A nanobody against a Streptomyces putative WD-40 repeat protein

The surface covered by this nanobody was mostly helical: two stretches of the target chain, with a little adjoining loop, that mixed hydrophobic side chains with charged and polar ones. The target was a putative WD-40 repeat protein from Streptomyces, and the sequence used may represent just one domain of it. All structures and binding outcomes described here came from computational predictions of the complex, and none was measured.

Target sequence: MGRQERPLDPGAGPEQRFAFALRKLRSEAGGPTYRAMAQRTPYTVSTLSRAAAGEQLPSLEVTLAYVAACGGDREEWERHWRQTSEEIALRAVEDDDAEPPYQGLARFEPGDHERFFGRDRE

Starting nanobody: QVQLVESGGGLVQAGGSLRLSCAASGRTSRIFAMGWFRQAPGKEREFVAAINWFDGITYYADSVKGRFTISRDNAKNTVYLQMNSLKPEDTAVYYCAAANLYLLSDPTESSFDYWGQGTQVTVSS

Residues were numbered sequentially along each chain, without an antibody numbering scheme. In the starting model, all three of the binder's recognition loops (CDRs) met the target. In CDR1, Thr28 and Ser29 hydrogen-bonded to target Glu28, Arg30 formed a salt bridge with target Glu76, and Phe32 lay against target Ala21, Trp77 and His80. In CDR2, Phe54 covered a patch around target Phe20. In CDR3, Asn100, Leu101, Tyr102 and Leu104 between them reached target Arg17, Glu76, Arg79, His80 and Gln83. Each mutant was made from, and compared with, the best design so far, called the template.

As for Ser29Ala/Phe54Leu/Asp106Glu/Tyr114Phe, the nanobody ended up with better predicted binding. Ala29 gave up the serine's side-chain hydrogen bond to target Glu28, but kept the backbone one and still rested against target Lys24, Leu25 and Glu28. Leu54 retained the phenylalanine's contacts with target Pro10, Phe20 and Ala21 while trading Lys24 for Arg17. In CDR3, position 106 had no lasting contact with either side chain, and position 114 lost a marginal one with target Glu76. Elsewhere, the binder's framework Asn77 lost its hydrogen bond to target Lys24, and Arg30 kept its salt bridge but no longer packed against Glu76. Leucine may have suited the largely hydrophobic patch better, although no single substitution could be credited. All four were carried forward in the new template.

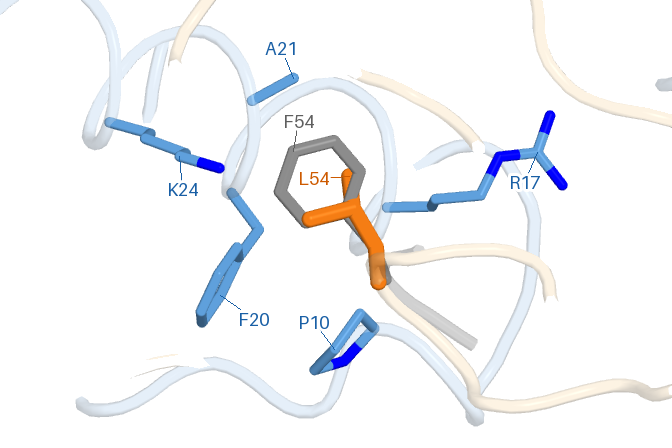
Phe54Leu beside target Pro10, Arg17, Phe20, Ala21 and Lys24, with the old side chain in gray, the new one in orange and target residues in blue. Only one of the repeated predictions is pictured each time, with dashes for its possible hydrogen bonds; a bond that most other predictions lack is treated as absent in the text.

Arg30Ile/Phe32Leu/Leu54Phe/Ile57Ser, applied to this template, yielded a far looser predicted binder. The mutant could not be placed reliably on the target, so any explanation rested on the old contacts. Isoleucine could not reproduce the salt bridge from Arg30 to target Glu76, and Leu32 lacked the ring that had met target Ala21, Trp77 and His80. Position 54 merely returned to its starting residue, and Ile57 in CDR2 had made no stable contact, which left the CDR1 changes as the likelier causes. The template was kept.

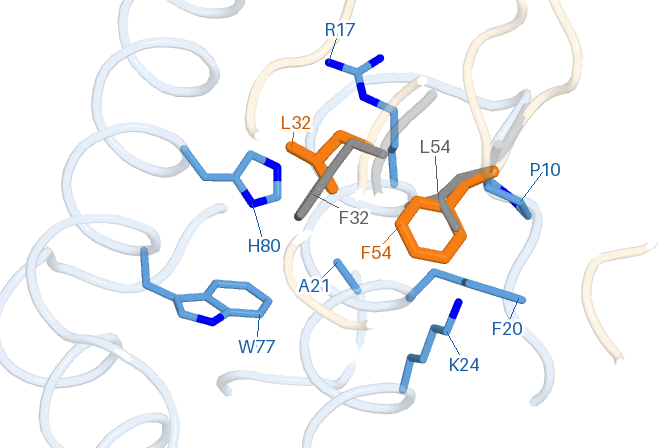
Leu54Phe and Phe32Leu with target Pro10, Arg17, Phe20, Ala21, Lys24, Trp77 and His80.

After Ala29Leu/Asp55Glu/Leu101Asn/Leu104Met, predicted binding was greatly reduced. No dependable pose emerged, and the mutant was dropped. Ala29 had fitted against target Lys24, Leu25 and Glu28, where a leucine may have been too bulky. Both CDR3 leucines had leaned on target Gln83, and asparagine in particular offered less nonpolar surface for that job. Asp55 in CDR2 had only grazed target Pro10, Gly11 and Arg17, and the effect of lengthening it could not be separated from the rest.

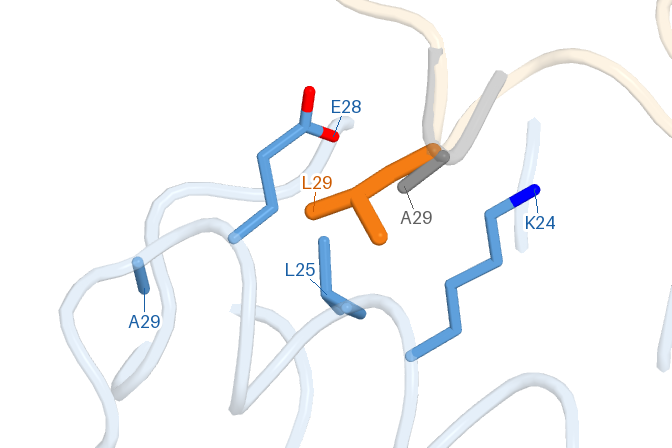
Ala29Leu, laid onto the template's pose, with target Lys24, Leu25, Glu28 and the target's own Ala29.

Following Gly26Ala/Arg27Leu/Arg30Lys/Phe32Tyr, all in CDR1, the modelled complex showed severely impaired binding. Its geometry was uncertain, and the template stayed. Gly26 had lightly touched target Glu28, while Arg27 had donated a hydrogen bond to the backbone of target Gly71, something a leucine side chain cannot do. The other two substitutions were chemically conservative: Lys30 kept a positive charge for target Glu76, though with a shorter reach, and Tyr32 added only a hydroxyl to the ring beside target Trp77. Any of the four could have contributed.

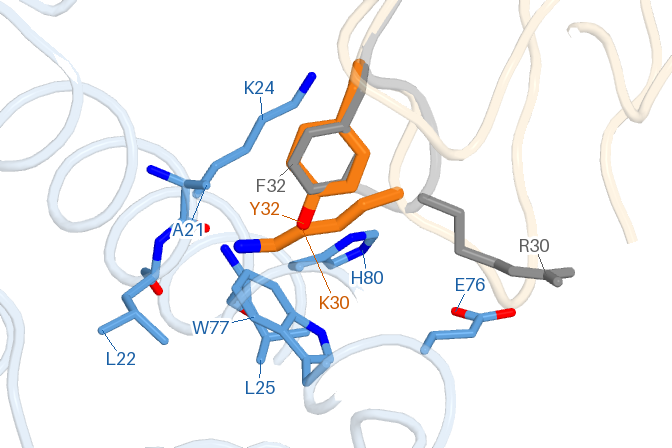
Phe32Tyr and Arg30Lys, laid onto the template's pose, with target Ala21, Leu22, Lys24, Leu25, Glu76, Trp77 and His80.

Next came Ala29Asp/Ile31Asp/Phe32Asn/Leu101Glu, which was predicted to worsen binding greatly. Four hydrophobic side chains became polar, three of them acidic, and no trustworthy arrangement of the complex was found. Asp29 would have brought a negative charge close to target Glu28, Asn32 removed the aromatic packing, and Glu101 put a charge where leucine had met target Gln83. Ile31 in CDR1 had skimmed target Lys24, but any attraction between that lysine and the new aspartates was apparently too little to compensate. None of these changes was retained.

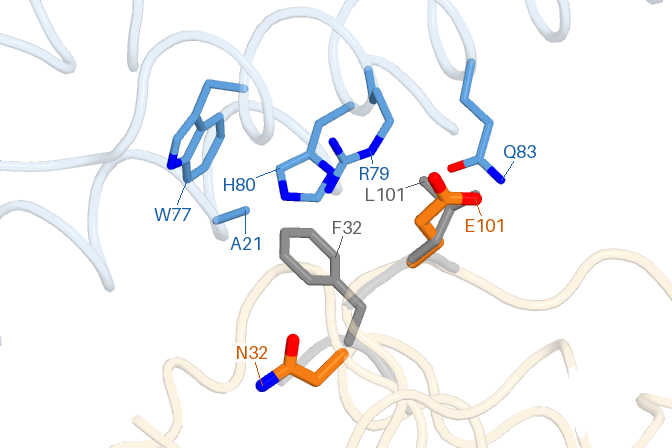
Leu101Glu and Phe32Asn, laid onto the template's pose, with target Ala21, Trp77, Arg79, His80 and Gln83.

The predicted interaction between the target and the Phe32Tyr mutant suffered badly. This time the cause was isolated: one added hydroxyl left the nanobody without a well-defined pose. Phenylalanine had nestled among target Ala21, Trp77 and His80, and the site plausibly had either no room for a hydroxyl or no partner to repay the cost of removing it from water. This substitution could therefore have been enough to explain the earlier CDR1 mutant that contained it. The template kept Phe32.

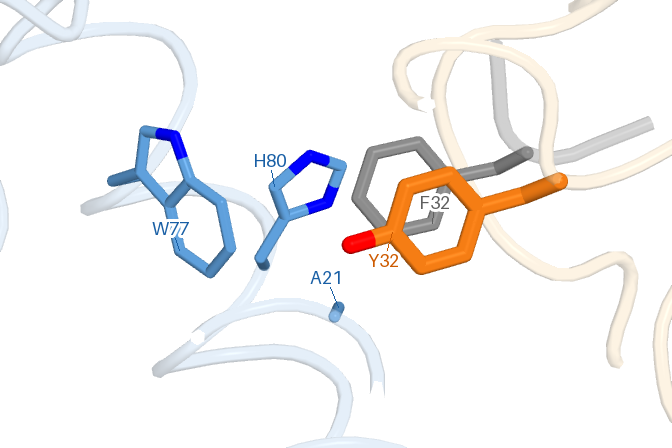
Phe32Tyr with target Ala21, Trp77 and His80.

As for Ala29Gly/Leu54Ile/Asn100Lys/Leu101Tyr, the nanobody ended up binding far worse in the prediction. It had no reliable placement and was set aside. Asn100 had lain against target Glu76 and hydrogen-bonded to target Arg79, so a lysine there may have lost that bond and repelled the arginine. Gly29 removed the methyl group next to target Lys24 and Leu25, Ile54 moved a branch point near target Phe20, and Tyr101 added bulk by target Gln83. Their separate effects remained unknown.

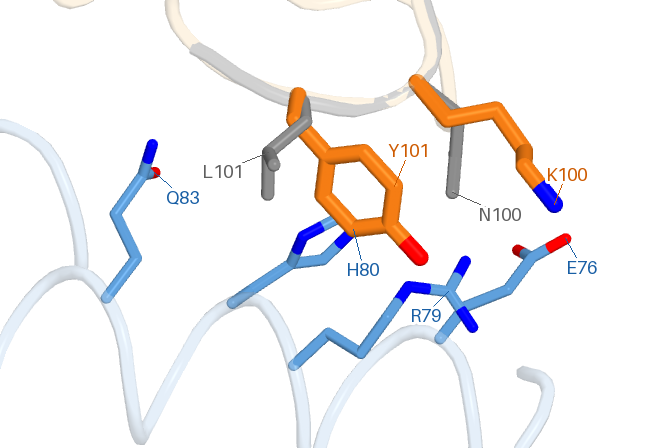
Leu101Tyr and Asn100Lys, laid onto the template's pose, with target Glu76, Arg79, His80 and Gln83.

Gly26Ser/Ile31Ala/Phe32Met/Tyr102Phe yielded a binder expected to be much looser than the template. The model did not settle on a convincing pose, and the template was unchanged. Gly26 and Ile31 had made only glancing contacts, with target Glu28 and Lys24 respectively. Tyr102 had rested on target Arg17 and made a backbone hydrogen bond to target Gln83, both of which phenylalanine could in principle preserve. Suspicion thus fell mainly on the flexible methionine replacing the flat ring of Phe32, a position already shown to be sensitive.

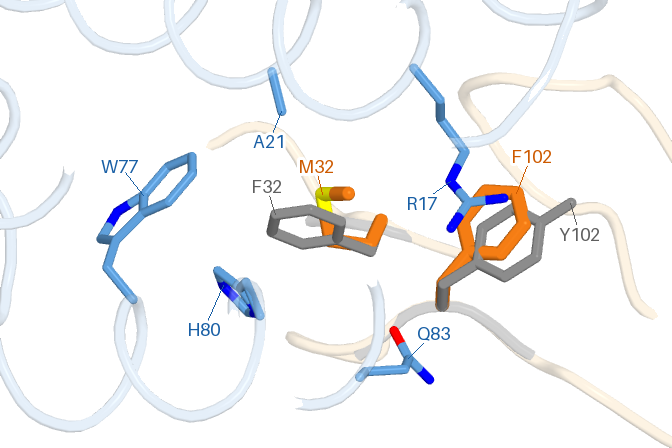
Phe32Met and Tyr102Phe, laid onto the template's pose, with target Arg17, Ala21, Trp77, His80 and Gln83.

After Tyr102Asp, computed binding was greatly improved. The aspartate replaced the tyrosine's packing against target Arg17 with a salt bridge, and the backbone hydrogen bond to target Gln83 survived. CDR2 adjusted too, as Asp55 came to lie against Arg17 and Leu54 lost contact with target Pro10. A carboxylate is a natural partner for arginine, but the gain could have come from the new ion pair, from removing the ring, or from the shift in neighbouring contacts. This mutant became the template.

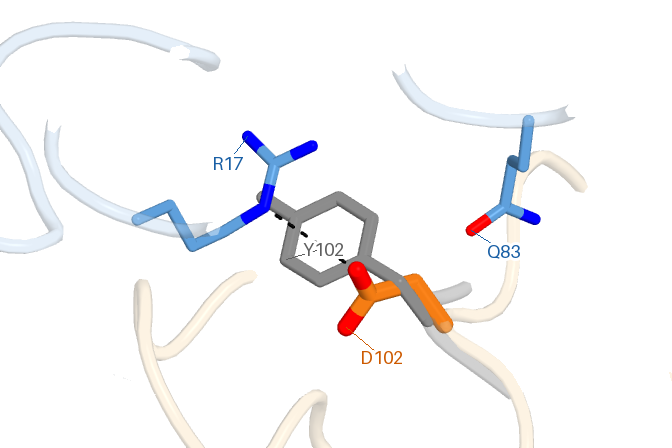
Tyr102Asp with target Arg17 and Gln83.

Following Asp102Thr/Leu104Met, the complex showed strongly impaired predicted binding. The pose was too uncertain to reveal new contacts. Threonine could not form the salt bridge to target Arg17, and its branching near the backbone may have disturbed the hydrogen bond to target Gln83, the residue on which Leu104 had also rested. Leu104Met had now appeared in two much poorer mutants, but never alone, so the blame could not be assigned. Neither substitution was kept.

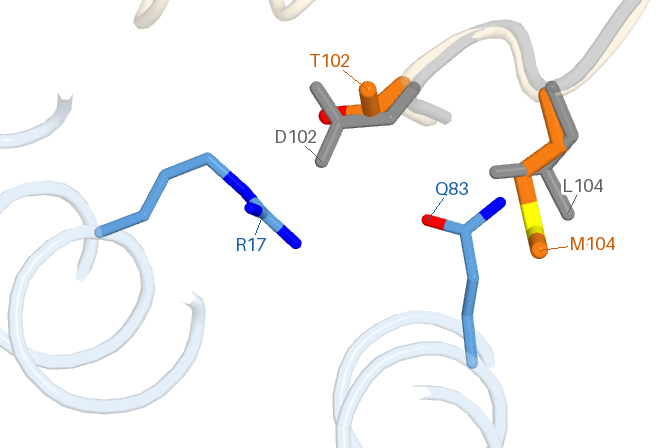
Leu104Met and Asp102Thr, laid onto the template's pose, with target Arg17 and Gln83.

Then came Arg30Asn, which sharply worsened binding in the model. No credible docking remained. Arginine had reached target Glu76 with a long, positively charged side chain, whereas asparagine is short and neutral. Because nothing else was changed, the result pointed to that salt bridge as an important support of the interface, and Arg30 stayed in the template.

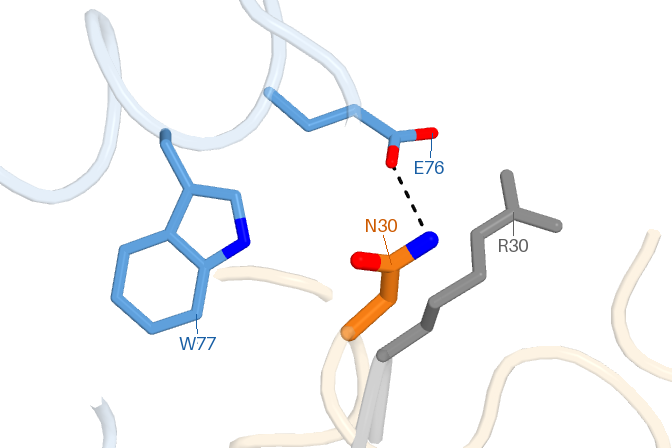
Arg30Asn with target Glu76 and Trp77.

The predicted interaction between the target and the Asp102Arg/Leu104Ile mutant benefited. The contacts did not explain why. Arg102 gave up the salt bridge and lay against target Arg17, bringing like charges together, while Ile104 only brushed the target Gln83 that leucine had packed against. The backbone hydrogen bond from position 102 to Gln83 persisted. Arginines can stack despite their charge, which may have helped, but the two substitutions were not tested separately. A negative charge at 102 was evidently not required, and both changes entered the template.

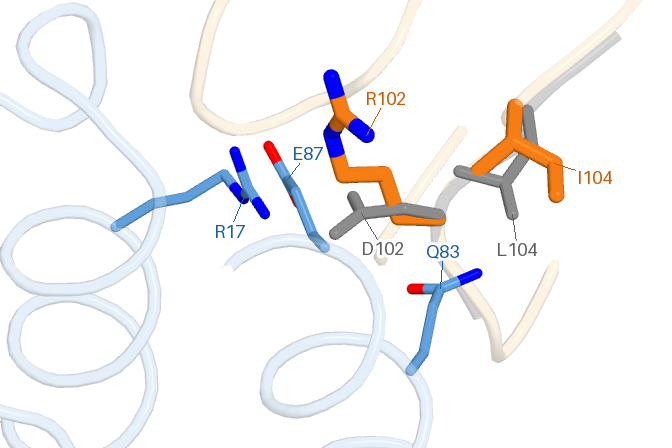
Asp102Arg and Leu104Ile with target Arg17, Gln83 and Glu87.

As for Arg30Tyr, the nanobody ended up with far weaker predicted binding. Here the new contacts could be read: Tyr30 lay against target Asp73 and Glu76 and hydrogen-bonded to the Asp73 backbone, while binder Thr28 gained a backbone hydrogen bond to target Lys24. These additions apparently did not make up for the lost salt bridge to Glu76. Together with Arg30Asn, the result suggested that this acidic patch favored a positive partner over a neutral one, whether small or large. The template was retained.

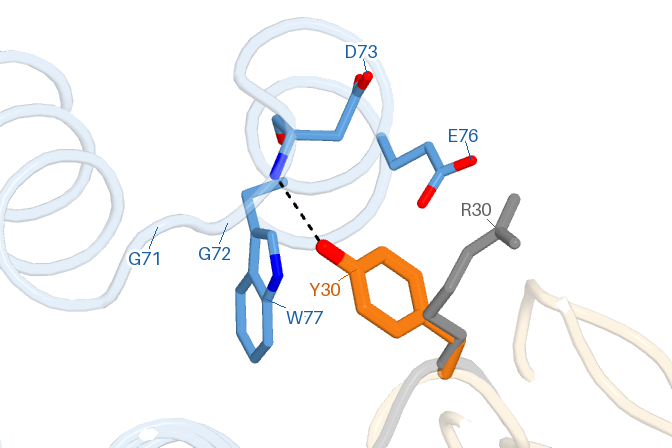
Arg30Tyr with target Gly71, Gly72, Asp73, Glu76 and Trp77.

Asp55Trp, applied to the template, yielded a much looser binder by prediction. Although once peripheral, Asp55 by this stage both packed against target Arg17 and formed a salt bridge with it. Tryptophan removed that charge and may have crowded the target loop around Pro10 and Gly11, though without a secure pose neither explanation could be checked. The aspartate was kept.

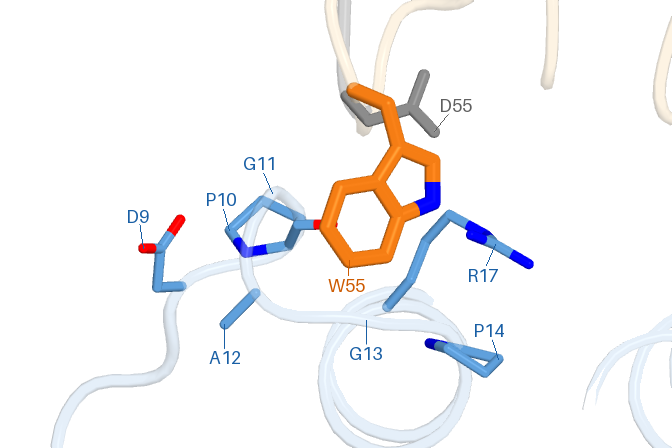
Asp55Trp, laid onto the template's pose, with target Asp9 through Pro14 and Arg17.

After Ile104Val, predicted binding was essentially unchanged. Both side chains made only faint contact with target Gln83, so trimming one carbon from this CDR3 residue probably removed little that the interface used. The template kept Ile104.

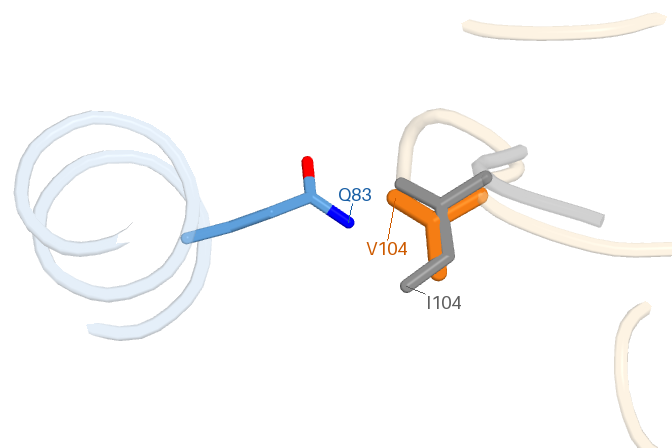
Ile104Val with target Gln83.

The best design overall was the template carrying Ser29Ala/Phe54Leu/Tyr102Arg/Leu104Ile/Asp106Glu/Tyr114Phe relative to the start. It was predicted to bind far better than the starting nanobody, and its interface was modelled with confidence.

Final nanobody: QVQLVESGGGLVQAGGSLRLSCAASGRTARIFAMGWFRQAPGKEREFVAAINWLDGITYYADSVKGRFTISRDNAKNTVYLQMNSLKPEDTAVYYCAAANLRLISEPTESSFDFWGQGTQVTVSS

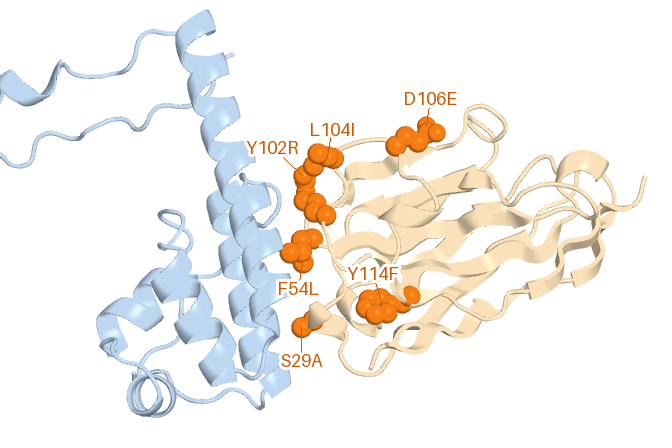
The whole final complex, with the target in pale blue, the binder in pale orange and the side chains that differ from the start as orange spheres.

The predictions favored, most clearly, a binder with phenylalanine at 32 against target Ala21, Trp77 and His80, arginine at 30 paired with target Glu76, and aspartate at 55 paired with target Arg17. Single substitutions at each of these positions were very costly. On weaker evidence from combined changes, they favored a small alanine at 29 beside target Lys24, Leu25 and Glu28, leucine at 54 over target Phe20 and Ala21, and a hydrogen-bonding Asn100 and nonpolar Leu101 along the target helix from Glu76 to Gln83.

Position 102 followed no simple charge rule: aspartate was predicted to outperform tyrosine, and arginine together with Ile104 did better again, with all three contacting target Arg17 and keeping the backbone hydrogen bond to target Gln83. Position 104 accepted isoleucine or valine about equally. The predictions argued against altering the ring at 32, even by a hydroxyl, against neutral residues at 30, against a bulky aromatic at 55, and against making several hydrophobic contact residues polar at once.